# Edits to a nanobody against a DUF3764 domain-containing protein

The target is a DUF3764 domain-containing protein from Pseudomonadota.

Target sequence: MKLIMNFEVSKGYETWKKAFLANEPMRQRHNINLLAYGHADDNENNVYSVIEIPAMEVMQDMLKDPDMVTLRENAGVILETQSMIKLVE

Starting nanobody, numbered sequentially along the chain: QVQLQESGGGLVQPGGSLRLSCAASGDISSFNSLGWYRQSPGKQRELVATIFSGGVIDHVYSVKGRFTISRENAKNAWYLQMNSLKPEDTGVYYCHARTFSKTDSWGQGTQVTVSS

Modelled complex:
Amino acid sequence: MKLIMNFEVSKGYETWKKAFLANEPMRQRHNINLLAYGHADDNENNVYSVIEIPAMEVMQDMLKDPDMVTLRENAGVILETQSMIKLVE
Amino acid sequence: QVQLQESGGGLVQPGGSLRLSCAASGDISSFNSLGWYRQSPGKQRELVATIFSGGVIDHVYSVKGRFTISRENAKNAWYLQMNSLKPEDTGVYYCHARTFSKTDSWGQGTQVTVSS
Repeated sequence: MKLIMNFEVSKGYETWKKAFLANEPMRQRHNINLLAYGHADDNENNVYSVIEIPAMEVMQDMLKDPDMVTLRENAGVILETQSMIKLVE
Repeated sequence: QVQLQESGGGLVQPGGSLRLSCAASGDISSFNSLGWYRQSPGKQRELVATIFSGGVIDHVYSVKGRFTISRENAKNAWYLQMNSLKPEDTGVYYCHARTFSKTDSWGQGTQVTVSS
């Protein structure tokens, strides 16, 4: 299944991007495929990513991981701004 | 326009428990996220927990392991179970819902006071 993730970042897009791309080993452990990422054209702090996951439980397991909690905090993810959209093909 | 109403706040001793309820005037299955925020004295309103339409739950670090968010679509309600309460959990608790078009709805707030 494919998810669209959206959130704002407080530490700049490049700080987020560096942390996000370095997190590939975590994505591989959870069988998560990164399909796309970037920021809105009119707001570099408004970030989108598209991921593919085997099941919604995988997303829940990843969010509970203490390393992911730390990663999001260090990357500057503003939790209040998060949205998560499940795509139906 | 969906209207939200909190209940279940009150005075509780440290280590105690409370369960907050949010009742919505309409169907909650169409929201992207359902959440709880709190405002402690002298601070800005902060996120406590969110449950997304896909069932994924996210808690802020300070309440992880103590608070649990849940939902009942059939009752158009969601809940915050608060365990092991501490004085720093004192504040006004607000329920919140956000549509897929990023429209926010807020409750009026319920007071939670943790004091011996």

All structures and binding outcomes here are computed predictions, with no affinity measurements behind them.

## 1. F100→Y

In the starting design, the first incumbent, CDR3 residue F100 rests against I85 on a target strand. With F100→Y, predicted affinity is essentially unchanged, and the incumbent stays. Tyrosine keeps the I85 contact, suggesting that the ring does the work and the hydroxyl adds little.

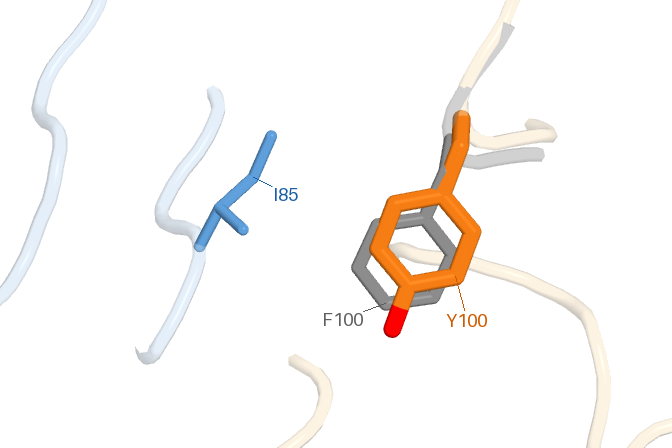
F100→Y beside target I85, with the old side chain gray, the new one orange and target residues blue. Each close-up shows one of several predicted models, with close polar atoms joined by dashes; a bond that most other predictions lack is treated as absent in the text.

## 2. N32→S/F52→S

N32 in CDR1 hydrogen-bonds to the backbone of target M84, while F52 in CDR2 lies across target Q82, S83 and M84. Replacing both with serine is predicted to impair binding severely, and the candidate is dropped. It has no reliable modelled pose. Serine may be too short for either role, but the two effects cannot be separated.

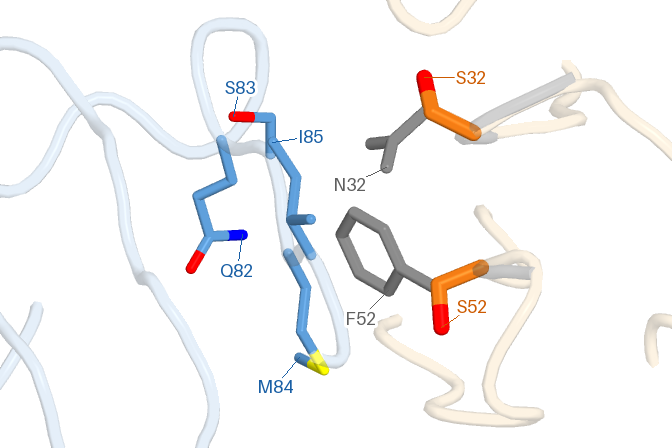
N32→S/F52→S laid onto the incumbent's pose, with target Q82, S83, M84 and I85.

## 3. D58→N

D58 in CDR2 forms a salt bridge with R72 on a target helix and a hydrogen bond to target Q82. The D58→N candidate is expected to be a weaker binder and is set aside. Asparagine only grazes target R72, L79 and Q82. Because it is close to aspartate in shape, the lost negative charge is the likely cause.

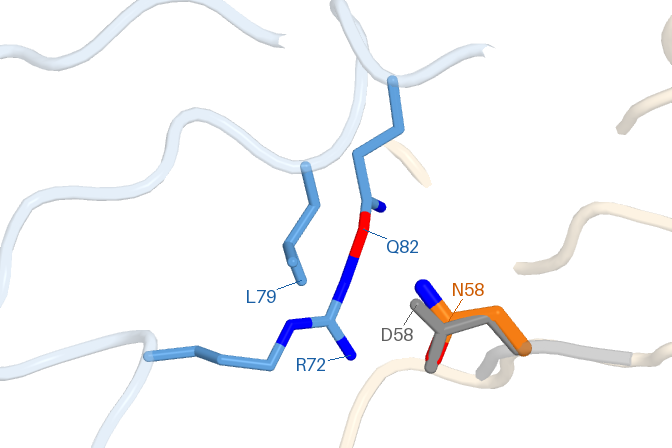
D58→N with target R72, L79 and Q82.

## 4. D104→S

D104 in CDR3 has no consistent contact with the target. D104→S is predicted to boost binding, and this candidate becomes the incumbent.

Serine itself just brushes target E80, but contacts shift around it. Binder H96 now rests against E80, framework Y37 hydrogen-bonds to the E80 backbone, and binder N32 meets target S83. Binder L47 loses its contact with E80, F52 with S83, and D58 its hydrogen bond to Q82. Removing a carboxylate near the acidic E80 plausibly relieves repulsion and lets neighboring residues settle around it.

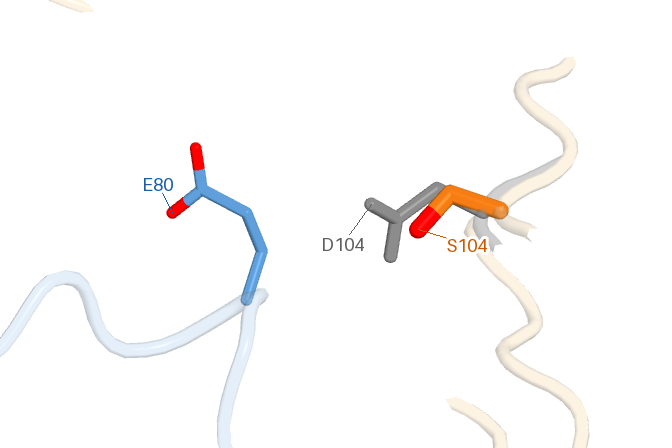
D104→S near target E80, with the old binder laid onto the new pose.

## 5. K102→G/S104→N

In the new incumbent, K102 in CDR3 hydrogen-bonds to N6, N46 and Y48 on the target's strands, and S104 sits at the edge of target E80. Predicted affinity falls with K102→G/S104→N, so neither edit is kept. Glycine makes no lasting contact, asparagine touches E80 as lightly as serine did, and binder R98 gains a hydrogen bond to target S83. Losing the lysine's bonds is a plausible cause, although this pair does not isolate it.

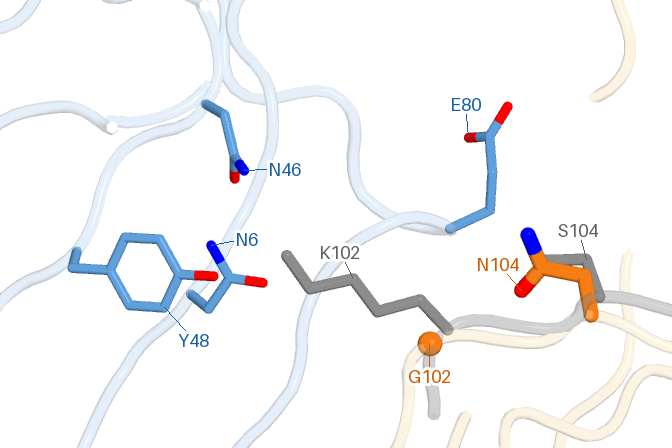
K102→G/S104→N with target N6, N46, Y48 and E80.

## 6. F100→Y

F100→Y now goes onto the incumbent carrying S104, where F100 still leans on target I85. The edit is again computed to be about neutral and is not adopted. Tyrosine occupies the same place against I85, so the two rings appear interchangeable here.

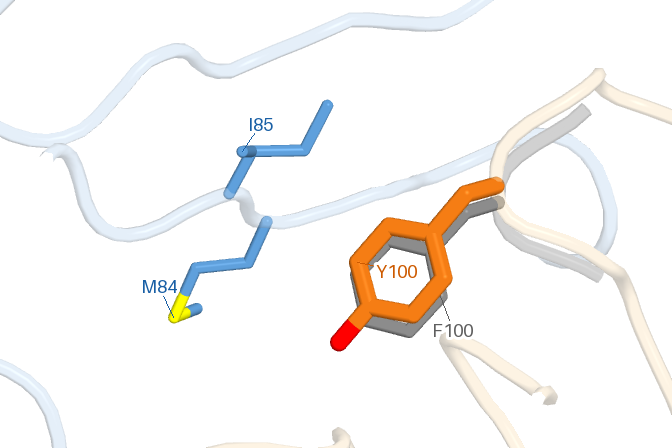
F100→Y with target M84 and I85.

## 7. F52→N

The incumbent's F52 covers target Q82 and M84. F52→N is computed to be strongly unfavorable and is discarded. The candidate finds no dependable pose, probably because a small polar amide cannot replace a broad nonpolar ring against the methionine.

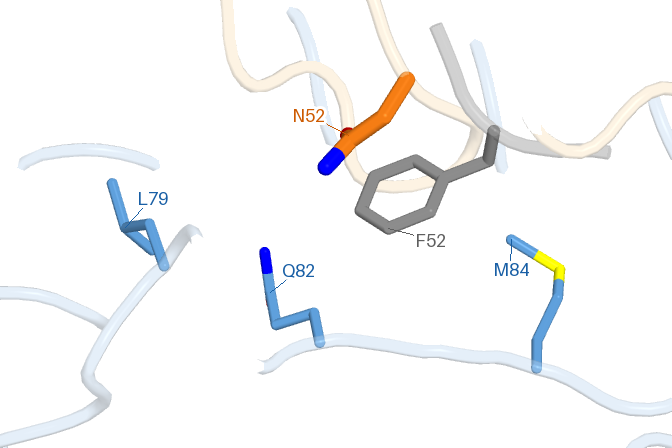
F52→N with target L79, Q82 and M84.

## 8. G55→R

G55 in CDR2 makes only glancing contact with Q60 on a target helix. Predicted affinity drops sharply with G55→R, and the incumbent stands. No convincing pose emerges, and the slight original contact does not explain so large a loss. Arginine may crowd the helix, or the loop may need backbone angles that glycine adopts most easily.

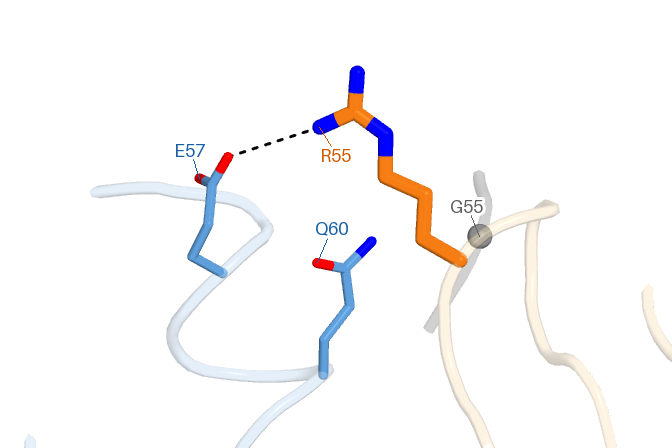
G55→R with target E57 and Q60.

## 9. F52→V/R98→K

Binder F52 contacts target Q82 and M84, while R98 in CDR3 lies along target T81 and hydrogen-bonds to its backbone. The F52→V/R98→K candidate is expected to be a far weaker binder and is rejected. Its placement on the target is uncertain. Valine is nonpolar but lacks the ring's reach, and lysine keeps the charge without arginine's flat hydrogen-bonding group; either could be responsible.

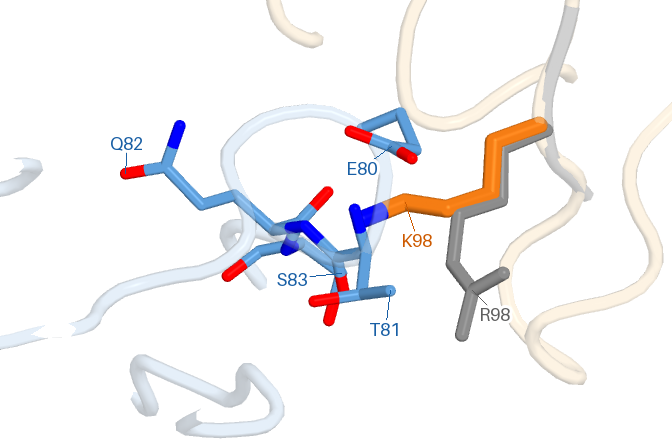
R98→K in the candidate laid onto the incumbent's pose, with target E80, T81, Q82 and S83.

## 10. N32→R/H59→N

Binder N32 sits against target S83 and bonds to the M84 backbone, whereas H59 in CDR2 scarcely reaches target V69. Together, N32→R/H59→N are predicted to diminish binding greatly, and neither is retained. The model yields no trustworthy pose. A long arginine may not fit where asparagine meets the strand, though a contribution from H59→N cannot be excluded.

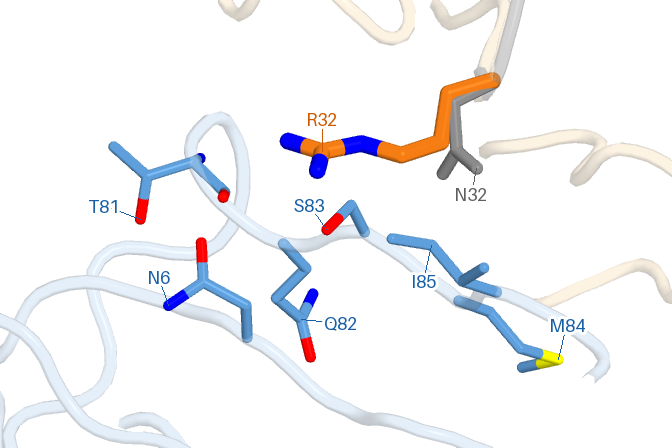
N32→R in the candidate laid onto the incumbent's pose, with target N6, T81, Q82, S83, M84 and I85.

## 11. V56→Y

V56 in CDR2 nestles among M56, M59 and Q60 of a target helix and M84 of a target strand. V56→Y is predicted to impair binding severely, so valine stays. Tyrosine touches target Q60 and L63 but loses the methionines. The ring seems too large for the nonpolar recess that valine fills.

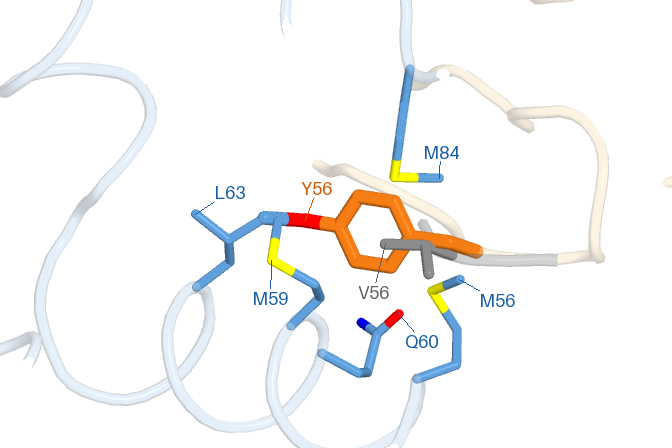
V56→Y with target M56, M59, Q60, L63 and M84.

## 12. F52→M/I57→E

Binder F52 rests on target Q82 and M84, and I57, also in CDR2, lightly touches target L63. The pair F52→M/I57→E is computed to be unfavorable and is not carried forward.

Methionine preserves the ring's contacts, and the backbone of binder E57 hydrogen-bonds to target Q60. Binder D58 regains its bond to Q82, and R98 adds bonds to the E80 and Q82 backbones. However, binder Y37 loses its bond to E80, H96 its packing on E80, and K102 its bond to N46. These losses may outweigh the gains, but neither edit can be singled out.

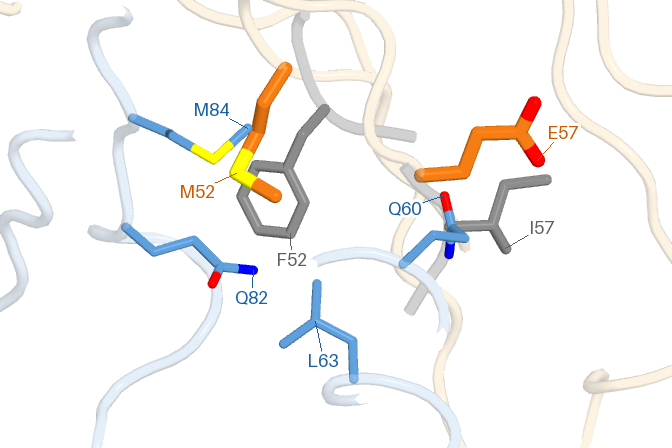
F52→M/I57→E with target Q60, L63, Q82 and M84.

## 13. F100→R

Binder F100 supplies a nonpolar face to target I85. With F100→R, predicted affinity falls, and the incumbent is unchanged. Arginine has no stable target contact, and binder N32 loses its bond to the M84 backbone. A flexible, charged side chain is probably a poor substitute for an aromatic ring against isoleucine.

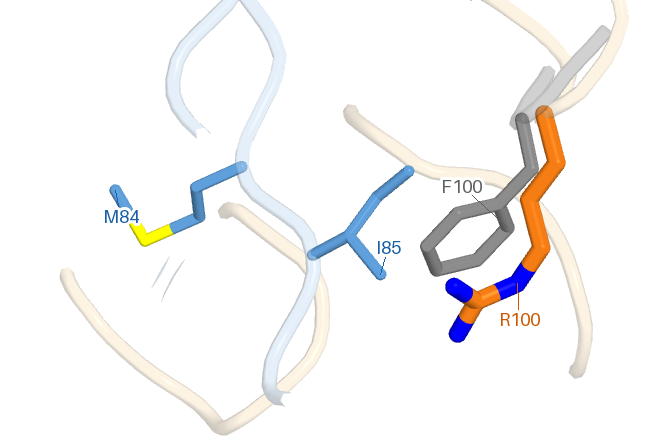
F100→R with target M84 and I85.

## 14. K102→L

The amine of binder K102 bonds to target N6, N46 and Y48. K102→L is predicted to diminish binding and is set aside. Leucine only skims target N6, Y48 and S83. New bonds from binder H96 to the E80 backbone and from R98 to S83 apparently do not compensate, suggesting that this polar patch needs a hydrogen-bond donor.

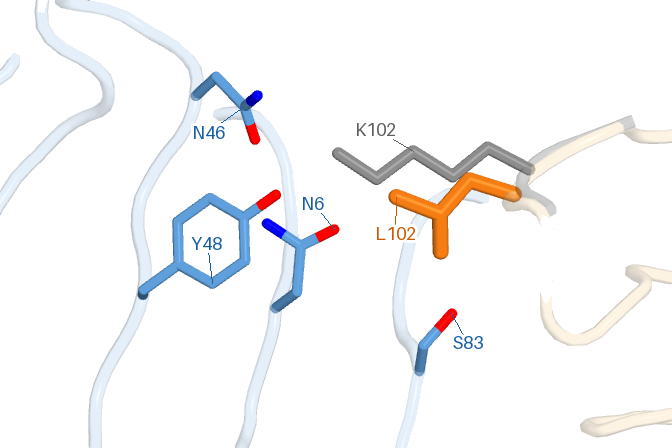
K102→L with target N6, N46, Y48 and S83.

## 15. D58→F

In the incumbent, D58 pairs with target R72. The D58→F candidate is expected to be a much weaker binder and is dropped. It lacks a credible pose. Like asparagine, phenylalanine removes the charge, and its added bulk may explain the larger predicted loss.

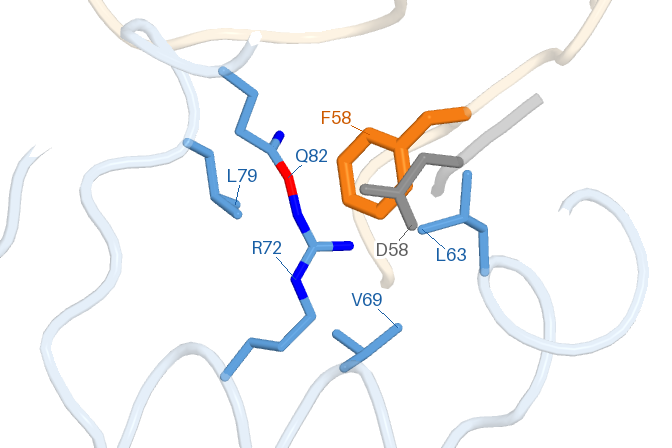
D58→F with target L63, V69, R72, L79 and Q82.

## 16. F52→Y

The ring of binder F52 lies against target Q82 and M84. F52→Y is computed to be unfavorable, so phenylalanine remains. Tyrosine keeps those contacts and even adds a hydrogen bond to Q82, so the contacts alone do not explain the result. Partly burying the hydroxyl may cost more than that bond returns.

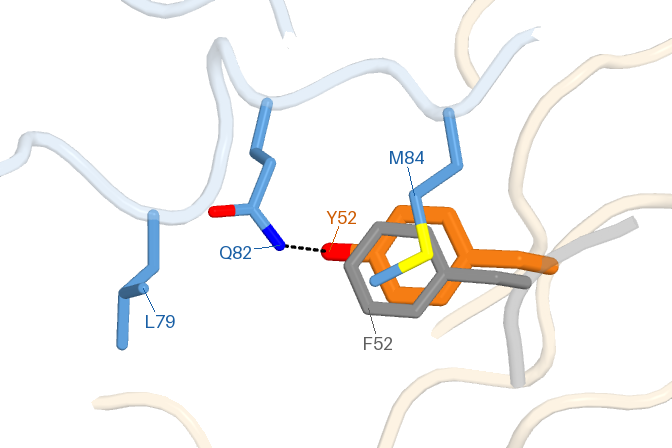
F52→Y with target L79, Q82 and M84.

## 17. F100→Y/K102→R

In CDR3, F100 touches target I85, and K102 bonds to target N6, N46 and Y48. The combination F100→Y/K102→R is predicted to improve binding and becomes the incumbent.

Tyrosine stays on I85. Arginine keeps the bonds to N6 and N46, gives up Y48 and forms a salt bridge with target E8, which its longer reach presumably allows. Since F100→Y alone is about neutral on the same background, arginine is the likelier source of the gain, although it is never tested without the tyrosine.

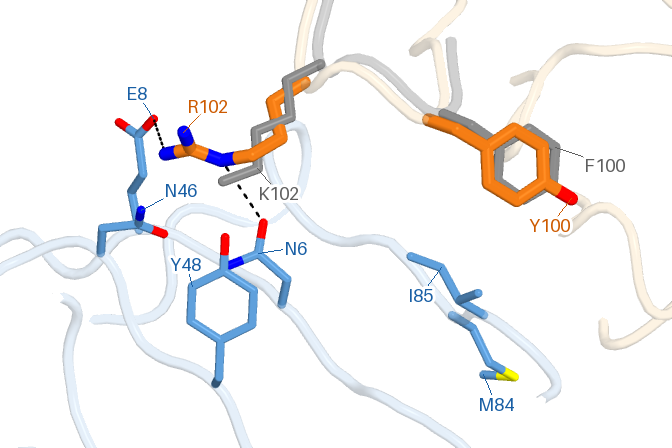
F100→Y/K102→R with target N6, E8, N46, Y48, M84 and I85.

## 18. I57→N

In this incumbent, the backbone of binder I57 hydrogen-bonds to target Q60. Predicted affinity falls steeply with I57→N, and the edit is rejected. Asparagine keeps that bond, so the contacts leave the loss unexplained. The branched, nonpolar isoleucine may help hold CDR2 in shape.

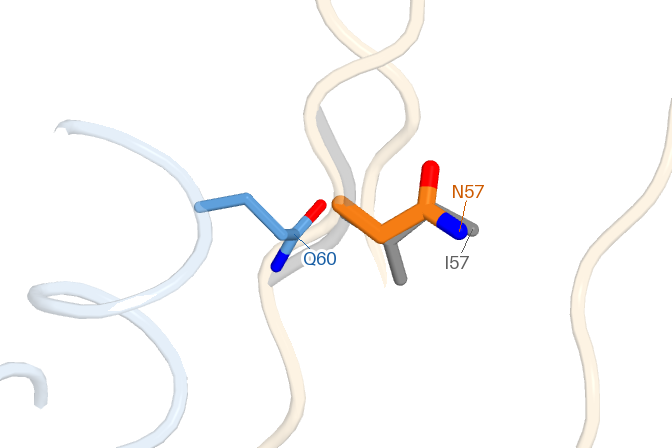
I57→N with target Q60.

## Final design

The best design is candidate 17, which carries F100→Y/K102→R/D104→S. It is expected to be a much stronger binder than the starting nanobody, although confidence in its modelled interface is only moderate.

Final sequence: QVQLQESGGGLVQPGGSLRLSCAASGDISSFNSLGWYRQSPGKQRELVATIFSGGVIDHVYSVKGRFTISRENAKNAWYLQMNSLKPEDTGVYYCHARTYSRTSSWGQGTQVTVSS

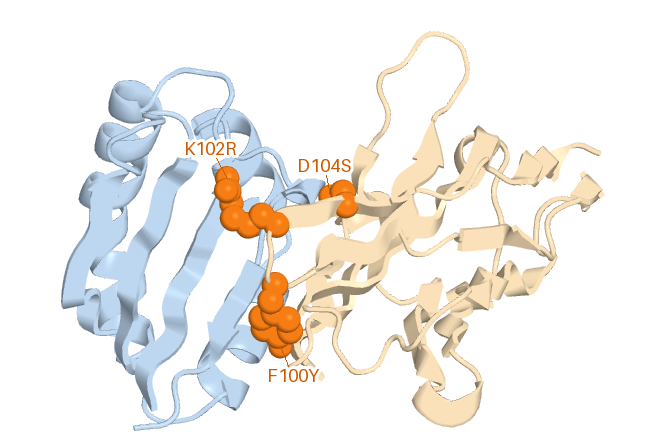
The final complex, with the target pale blue, the binder pale orange and the side chains that differ from the start as orange spheres.

## What the predictions favor

In CDR2, the predictions favor the starting residues: phenylalanine at 52 against target Q82 and M84, compact valine at 56 among the target's methionines, and aspartate at 58 opposite target R72. They also favor keeping G55 and I57, for reasons the contacts do not reveal. Binder N32 and R98 bond to the target backbone at M84 and T81 and seem worth preserving, though each is changed only alongside another edit.

In CDR3, the modelled preference is for an aromatic ring at 100 against target I85, with phenylalanine and tyrosine about equal. Position 102 suits a long, positive hydrogen-bond donor facing target N6 and N46, probably best an arginine that also reaches E8. At 104, small, neutral serine is preferred to aspartate near target E80, which binder Y37, H96 and W106 contact in the final model.

The predictions argue against a small polar residue or an added hydroxyl at binder position 52, bulk at 55 or 56, asparagine at 57, loss of the charge at 58 or 102, and arginine at 100. An extra hydrogen bond is not in itself enough to raise predicted affinity.